Engineer: The target is the DNA primase large subunit PriL from Thermoplasma acidophilum.

Target sequence: MILPDRKQILDRELIRRIADTTISGSGHSDGLSEYASIRKAAFAFVESAVLGDQAYSPIENAELAFIVWILAALDENIITARTIIKARDTVEKQLRLVEHYEDLEEFGSRLGIEISVFGEQIGKDHLYRIGVADFATYASRVTGSKYRLSNQIVREGYVYVDEDVMAKVLREAFVSFMFDTLDQIRKEDAIETIKSVLDDLEKIRESYRKAHNVRMIAGKGDASMFPPCMKEIIKNLESGVNVSHMGRLALASFLHKAGYSEDEIVPYFRNAPDFDENITRYQIKHISGEISGTEYTPPKCETMRSNHLCYMDDDPLCHREWMKHPLTYYEVKRRNRKIR

Starting nanobody sequence: QLQLQESGPGLVKPSETLSLTCTVSGGSISSGGYYWGWIRQPPGKGLEWIGHIYYSGWTYYNPSLENRVTISVDTSKNQFSLKLSSVTAADTAVYYCARETYLGSFDYRGQGTLVTVSS

The predicted pose of the binder on its target:
Amino acid sequence: MILPDRKQILDRELIRRIADTTISGSGHSDGLSEYASIRKAAFAFVESAVLGDQAYSPIENAELAFIVWILAALDENIITARTIIKARDTVEKQLRLVEHYEDLEEFGSRLGIEISVFGEQIGKDHLYRIGVADFATYASRVTGSKYRLSNQIVREGYVYVDEDVMAKVLREAFVSFMFDTLDQIRKEDAIETIKSVLDDLEKIRESYRKAHNVRMIAGKGDASMFPPCMKEIIKNLESGVNVSHMGRLALASFLHKAGYSEDEIVPYFRNAPDFDENITRYQIKHISGEISGTEYTPPKCETMRSNHLCYMDDDPLCHREWMKHPLTYYEVKRRNRKIR
Amino acid sequence: QLQLQESGPGLVKPSETLSLTCTVSGGSISSGGYYWGWIRQPPGKGLEWIGHIYYSGWTYYNPSLENRVTISVDTSKNQFSLKLSSVTAADTAVYYCARETYLGSFDYRGQGTLVTVSS
């Protein structure tokens, strides 16, 4: 299980030893063979995140530490975001498999979160206790009514939660820990520290560029697969009808997440009365995480409705109880098949 | 290393059926988490997605083509195929087969084969 350790991650001499280890190929218990294995696993993890590999990839604390230094040296916002998300999902799975509750409490302690195993007196499934302030901070990042404070059992400054809520809160705290720790490493220091493996960094950049270029394929996820809300925005833009700033952001972020490149997204906006290509391209770069490091997700269906952007009408998929997000609509449409 | 190779006639008469086969080597077509797709590039235009198939036989098509397209898979031969019926000159393009990732990107692509629709 990953047990976050900022001091280990920031140990520049340890990182230098891992980077500088010659590949002996033994894999036996000597420290040099272990460092080569750690380095190899760290690079494999980052590459799998870049390529979008969803397979579970367990890693240990030393691999995580080296991953952070790879990300600092690469300084590529999208690669950083994809890698931290993959690490988040790995951590969430590990938290659901914890056998010893003291490991969970240690995990929380290393993140600065007050969490403990309680709940025999509260309910059969509410075995975990989180401080109200910590819950409010991290649960706000998790989509769904289940994660709202108003839907929780709260007593004496604590929130009592099930395993699912516990894992989601802690994974979001882990994401904050990763970004905060990464921010403490200067790019110049990272490059100097792992300079012996800079060729391997360039291999990761090339893997990302190849994957990104493939996304420029027209017709992929044709507009007929889009949710009605996005089809209506597109129709209005094509007709020169004014579309709100929120409507434009919703469409741009949706098209980006649907795999459209900047060059494929820009044409959707050219008929807008106030179109400016330079401003539009800058906004797309910002949405893609190229500037910010975090890819924007289009608004969920509730937010689309509150902004008068929802056009579900009698669409049977939009009326499903579980349909909460335009990207979910798109994923379902893309995976549904004609019966042969 | 995974390789994809298109094969089939380079010339098809109008109103006939375009038929291509993609042979996969260096990996199994029965790999979970991947789709097997066809894309094309008409002369002077961008790439166009035609559709994809999961190895279990489930297909999904570009709606603009779906009434003319059939994609199929033969896992025993490690192959998948495209049939596009009632072709016109507008169907002249370089046709590529490709592996599609879960995120909707194509990580491996064939060299492409030109198919010309002409009388």

Analyst: Every structure and outcome here is predicted by computation, and none is measured.

Engineer: The first candidate makes W58→R and Y60→R in the binder's CDR2. What happens?

Analyst: The pair is predicted to boost binding greatly. The starting nanobody has no reliable placement on PriL, but now its R58 rests against target D183, while its R60 forms a salt bridge with target D75 and a hydrogen bond to N77. Positive side chains plausibly suit this acidic patch better than aromatic rings, though neither edit is tested alone. This becomes the template, the design that further edits build on.

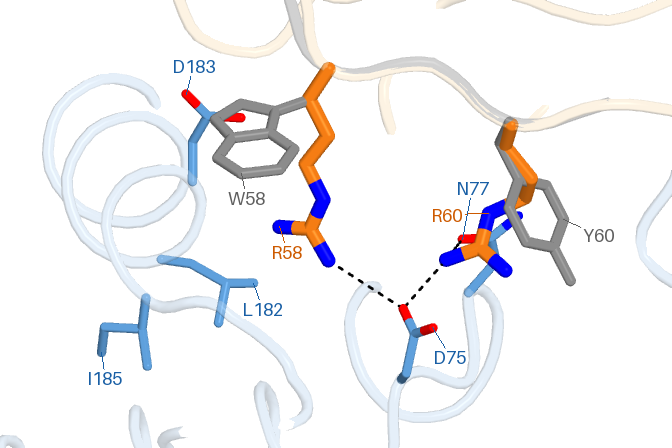
W58→R and Y60→R near target D75, N77 and D183, with the old binder laid onto the new pose, old side chains gray, new ones orange and target residues blue. Throughout, dashed lines are the polar contacts of just the one model drawn; the text counts only contacts that most of the models share.

Engineer: What about S105→H in CDR3?

Analyst: The modelled interface deteriorates slightly, so the template stays. Neither serine nor histidine keeps a consistent contact with the target. The binder shifts and its Y54 gains a hydrogen bond to the backbone of target D180, which does not explain the decline.

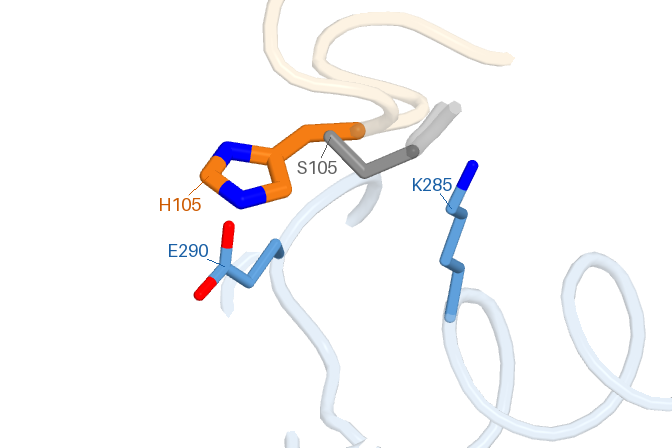
S105→H with target K285 and E290, the old binder overlaid on the new pose.

Engineer: Suppose we combine R60→H in CDR2 with Y102→V and F106→H in CDR3.

Analyst: That is predicted to destabilize the complex severely, leaving no dependable pose. In the template, binder R60 pairs with target D75, and binder F106 touches target N242. Binder Y102 lies against target I85, V175 and F179 and hydrogen-bonds to R88. Valine may be too short for that hydrophobic patch, and mostly neutral histidine is a poor substitute in a salt bridge, but the blame cannot be divided. All three edits are dropped.

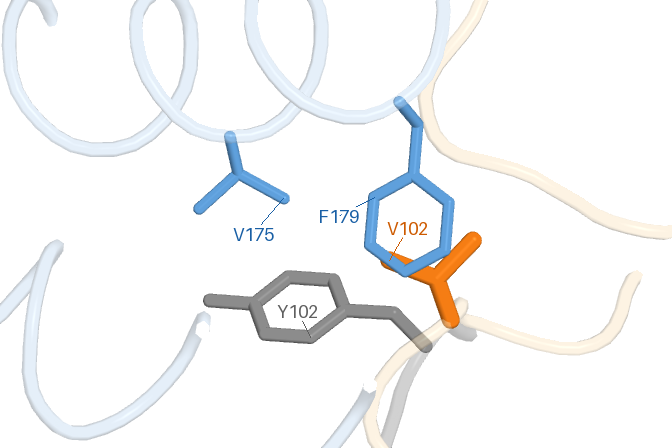
Y102→V with target V175 and F179, the old binder overlaid on the new pose.

Engineer: How do Y55→H in CDR2, N62→K in the framework and S105→Y in CDR3 fare?

Analyst: They are predicted to diminish binding, and none is kept. Where serine had no steady partner, binder Y105 lies along target N271 to F275 and hydrogen-bonds to the backbone at R270 and F275. Binder H55 retains tyrosine's hydrogen bond to target D180 without its packing, and binder position 62 stays unengaged. The pose moves: the binder's Y34 and L47 gain contacts, but its R58 stops packing against target D183. The new placement may cost more than it supplies.

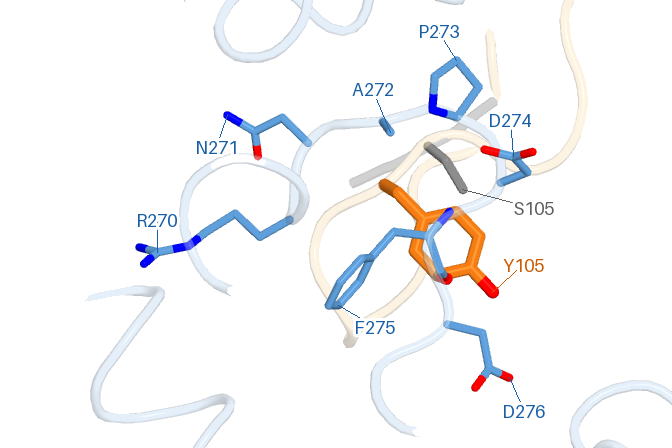
S105→Y beside the target stretch from R270 to D276.

Engineer: Take Y55→H again, this time with L103→M, S105→W and Y108→K in CDR3.

Analyst: The modelled interface improves, making this the template. Binder W105 nestles among target H245, R248, L249, A252, Q283 and I287, a surface that seems to suit a broad ring. Binder L103 touched target I85 and D274, whereas M103 meets target I78, A81 and L249 and bonds through its backbone to Y296. Binder H55 still bonds to target D180, and neither residue at 108 has a steady partner.

As the pose shifts, framework I39 and Q41 reach target I279 and N278, while the binder's R60 and Y102 lose their hydrogen bonds to target N77 and R88. Tryptophan is a tempting explanation, but the credit belongs to the group.

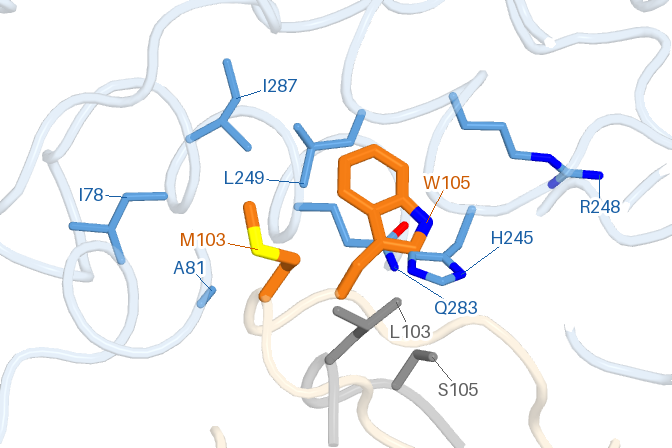
L103→M and S105→W among target I78, A81, H245, R248, L249, Q283 and I287.

Engineer: What follows from N62→E in the framework with G104→S and K108→S in CDR3?

Analyst: The modelled interface probably deteriorates, so the template is retained. Binder G104 only grazes target H286, while S104 packs against it and hydrogen-bonds to both it and target N77. Binder positions 62 and 108 remain unengaged. Elsewhere, the binder's Y102 trades partners and W105 adds one, but its I39 and R58 lose packing with target I279 and R186. Those losses may outweigh the local gain.

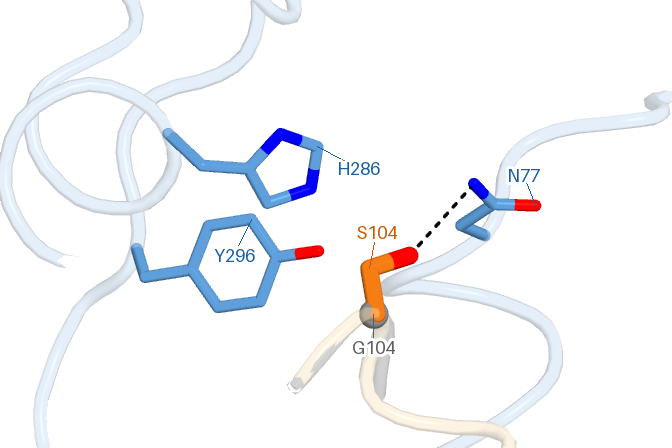
G104→S with target N77, H286 and Y296.

Engineer: And N62→E and K108→S with M103→L in CDR3?

Analyst: Predicted binding is essentially unchanged, and so the template stands. Like methionine, binder L103 touches target I78, A81 and L249 and bonds through its backbone to Y296. It adds packing with target Y296 and a bond to H286, while binder Y102 leaves target I85. The other edited residues still lack steady contacts. Either hydrophobic side chain appears to serve at 103 here.

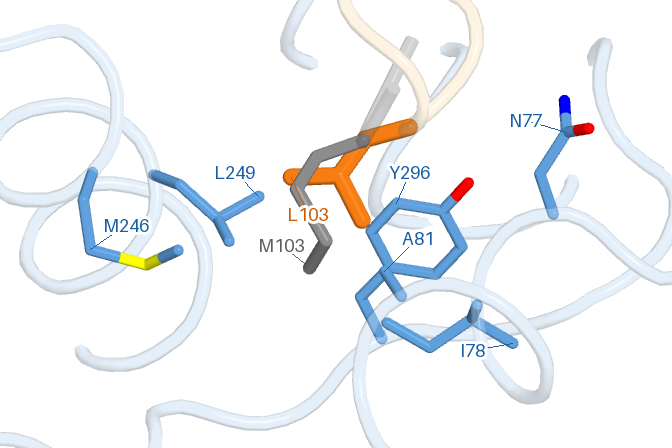
M103→L among target I78, A81, M246, L249 and Y296.

Engineer: Consider G33→L in CDR1, S56→K in CDR2 and D107→N in CDR3.

Analyst: This candidate is predicted to diminish binding sharply and cannot be placed reliably, so it is discarded. In the template, binder G33 brushes target F179, binder S56 hydrogen-bonds to target D183, and binder D107 skims target H245 and D274. Leucine may not fit where glycine sits, and lysine may be too long to replace serine despite the nearby negative charge. Any of the edits could be responsible.

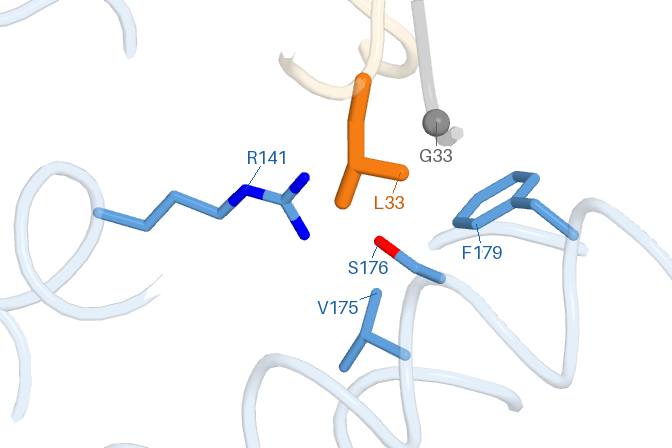
G33→L with target R141, V175, S176 and F179.

Engineer: What does G104→S do alone?

Analyst: It is predicted to stabilize the complex and joins the template. Glycine's faint contact with target H286 gives way to a hydrogen bond from serine to target N77, although binder M103 loses its backbone bond to target Y296. The gain may come from the new bond or from a less flexible loop. The same edit was in a probably poorer candidate earlier, so a group's result need not hold for each member.

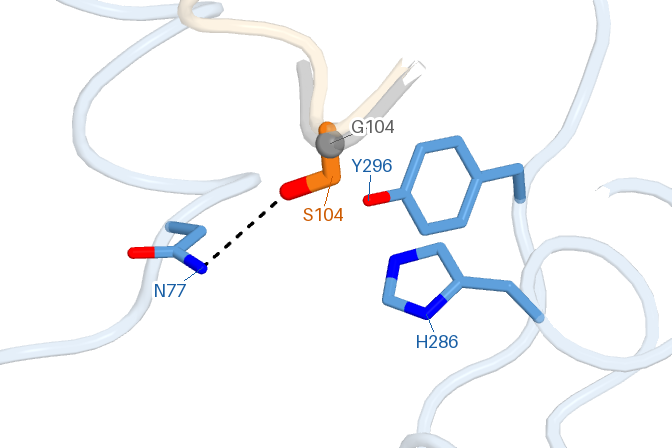
G104→S beside target N77, H286 and Y296.

Engineer: How about T101→S, S104→G and K108→S, all in CDR3?

Analyst: Together they are predicted to destabilize the complex, so they are left out. Binder residue 101 touches target H245 either way, G104 gives up the bond to target N77, and S108 just reaches target D274. The binder's Y96 and M103 gain contacts, but its Y34, I39 and L47 lose packing against target R141, I279 and Y282, respectively. That looser fit outside CDR3 may contribute.

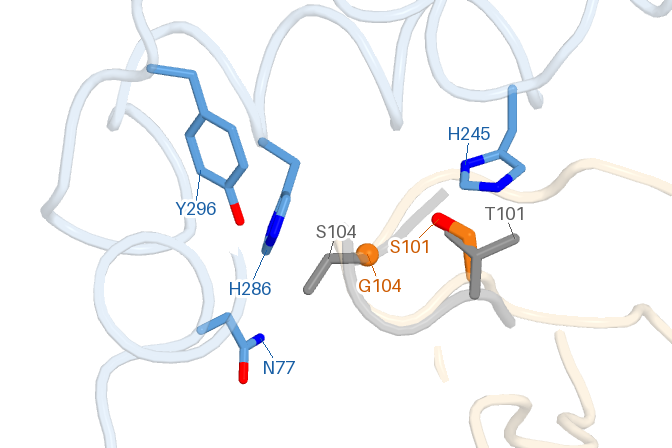
S104→G and T101→S with target N77, H245, H286 and Y296.

Engineer: And S104→G paired with F106→Y in the same loop?

Analyst: The modelled interface deteriorates, and the template holds. Binder F106 sits against target I279, Y282 and Q283. Tyrosine keeps the latter two and the backbone bond to Q283, but loses I279, as does binder I39. Glycine again forfeits target N77. Binder M103 regains its bond to target Y296 and binder R109 pairs with target D276, apparently without compensating. The added hydroxyl may disturb the packing around I279, though its effect is not isolated.

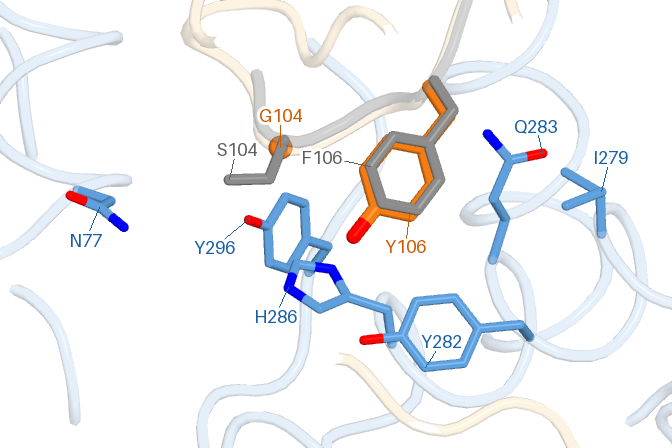
F106→Y and S104→G with target N77, I279, Y282, Q283 and H286.

Engineer: What comes of M103→L with K108→P, both in CDR3?

Analyst: They are predicted to diminish binding greatly, and neither is carried forward. Binder M103 touches target A81, H245, M246 and L249, whereas leucine touches A81 and Y296. Proline, like lysine, has no steady partner. The binder's S31 and Y35 gain contacts, but its I39, Q41 and L47 lose packing at target N278 and I279. Since leucine was tolerated earlier, I suspect that proline's constrained backbone distorts the base of CDR3.

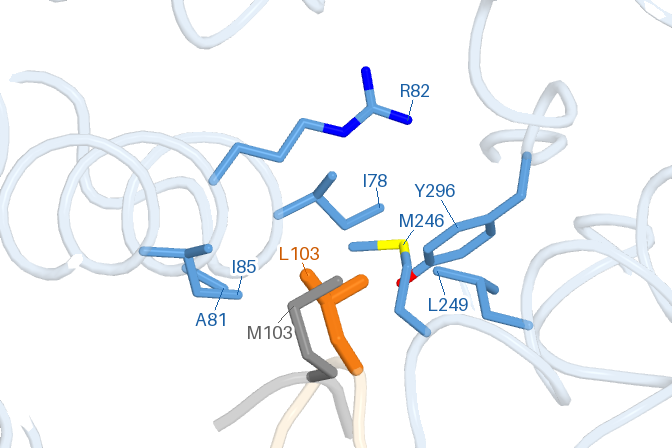
M103→L near target A81, M246, L249 and Y296.

Engineer: What about K108→S by itself?

Analyst: The modelled interface is about as good as before, so the template keeps lysine. Neither side chain holds on to the target. Binder S31, W49 and R109 pick up contacts with target R141, Y282 and D276, respectively, with no evident benefit. Lysine's charge therefore seems dispensable.

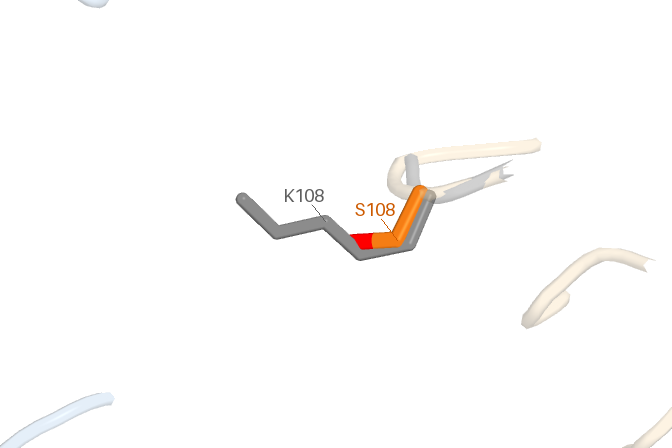
K108→S, with no target residue near enough to draw.

Engineer: And framework N62→K together with S104→G and K108→S?

Analyst: Predicted binding stays roughly level, and the template remains. Binder positions 62 and 108 have no steady contacts before or after, and G104 exchanges the bond to target N77 for a light touch on H286. Binder M103 leaves target M246 but recovers its bond to Y296, and binder R109 forms a salt bridge with target D276. Unlike in the other returns to glycine, binder Y34 and I39 keep their packing, which may explain why losing serine is tolerated here.

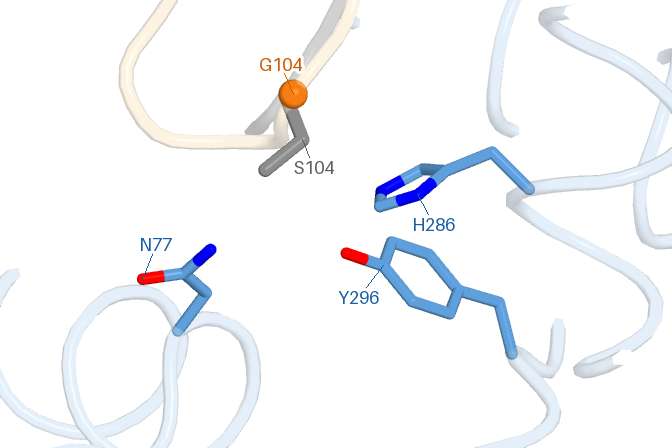
S104→G with target N77, H286 and Y296.

Engineer: Which design comes out best overall?

Analyst: The template carrying Y55→H, W58→R, Y60→R, L103→M, G104→S, S105→W and Y108→K. It has a confidently modelled interface and is predicted to bind far better than the start.

Final sequence: QLQLQESGPGLVKPSETLSLTCTVSGGSISSGGYYWGWIRQPPGKGLEWIGHIYHSGRTRYNPSLENRVTISVDTSKNQFSLKLSSVTAADTAVYYCARETYMSWFDKRGQGTLVTVSS

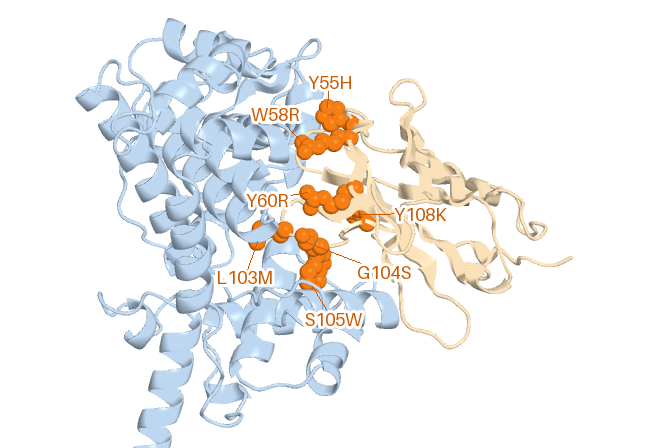
The whole final complex, with the target pale blue, the binder pale orange and side chains that differ from the start as orange spheres.

Engineer: So what does this target want from a binder?

Analyst: In CDR2, the predictions favor arginines at 58 and 60 facing target D183 and D75, with hydrogen-bonding side chains at binder 54 to 56 for target D180 and D183.

In CDR3, they favor an aromatic at 102 against target I85, V175 and F179, and methionine or leucine at 103 near target A81. Tryptophan at 105 covers target H245, R248 and L249, and phenylalanine at 106 meets target I279, Y282 and Q283. Serine at 104 helps, apparently by reaching target N77, though its advantage depends on the accompanying edits. The framework also carries part of the interface, with I39, Q41 and L47 around target N278 and I279, and loss of the I39 contact recurs in poorer candidates.

Binder positions 62 and 108 seem fairly tolerant of polar side chains, but proline at 108 looks risky. The predictions also argue against adding bulk at 33 and 56, or stripping away R60 and the large hydrophobic rings of CDR3, although each of these warnings rests on edits made in combination.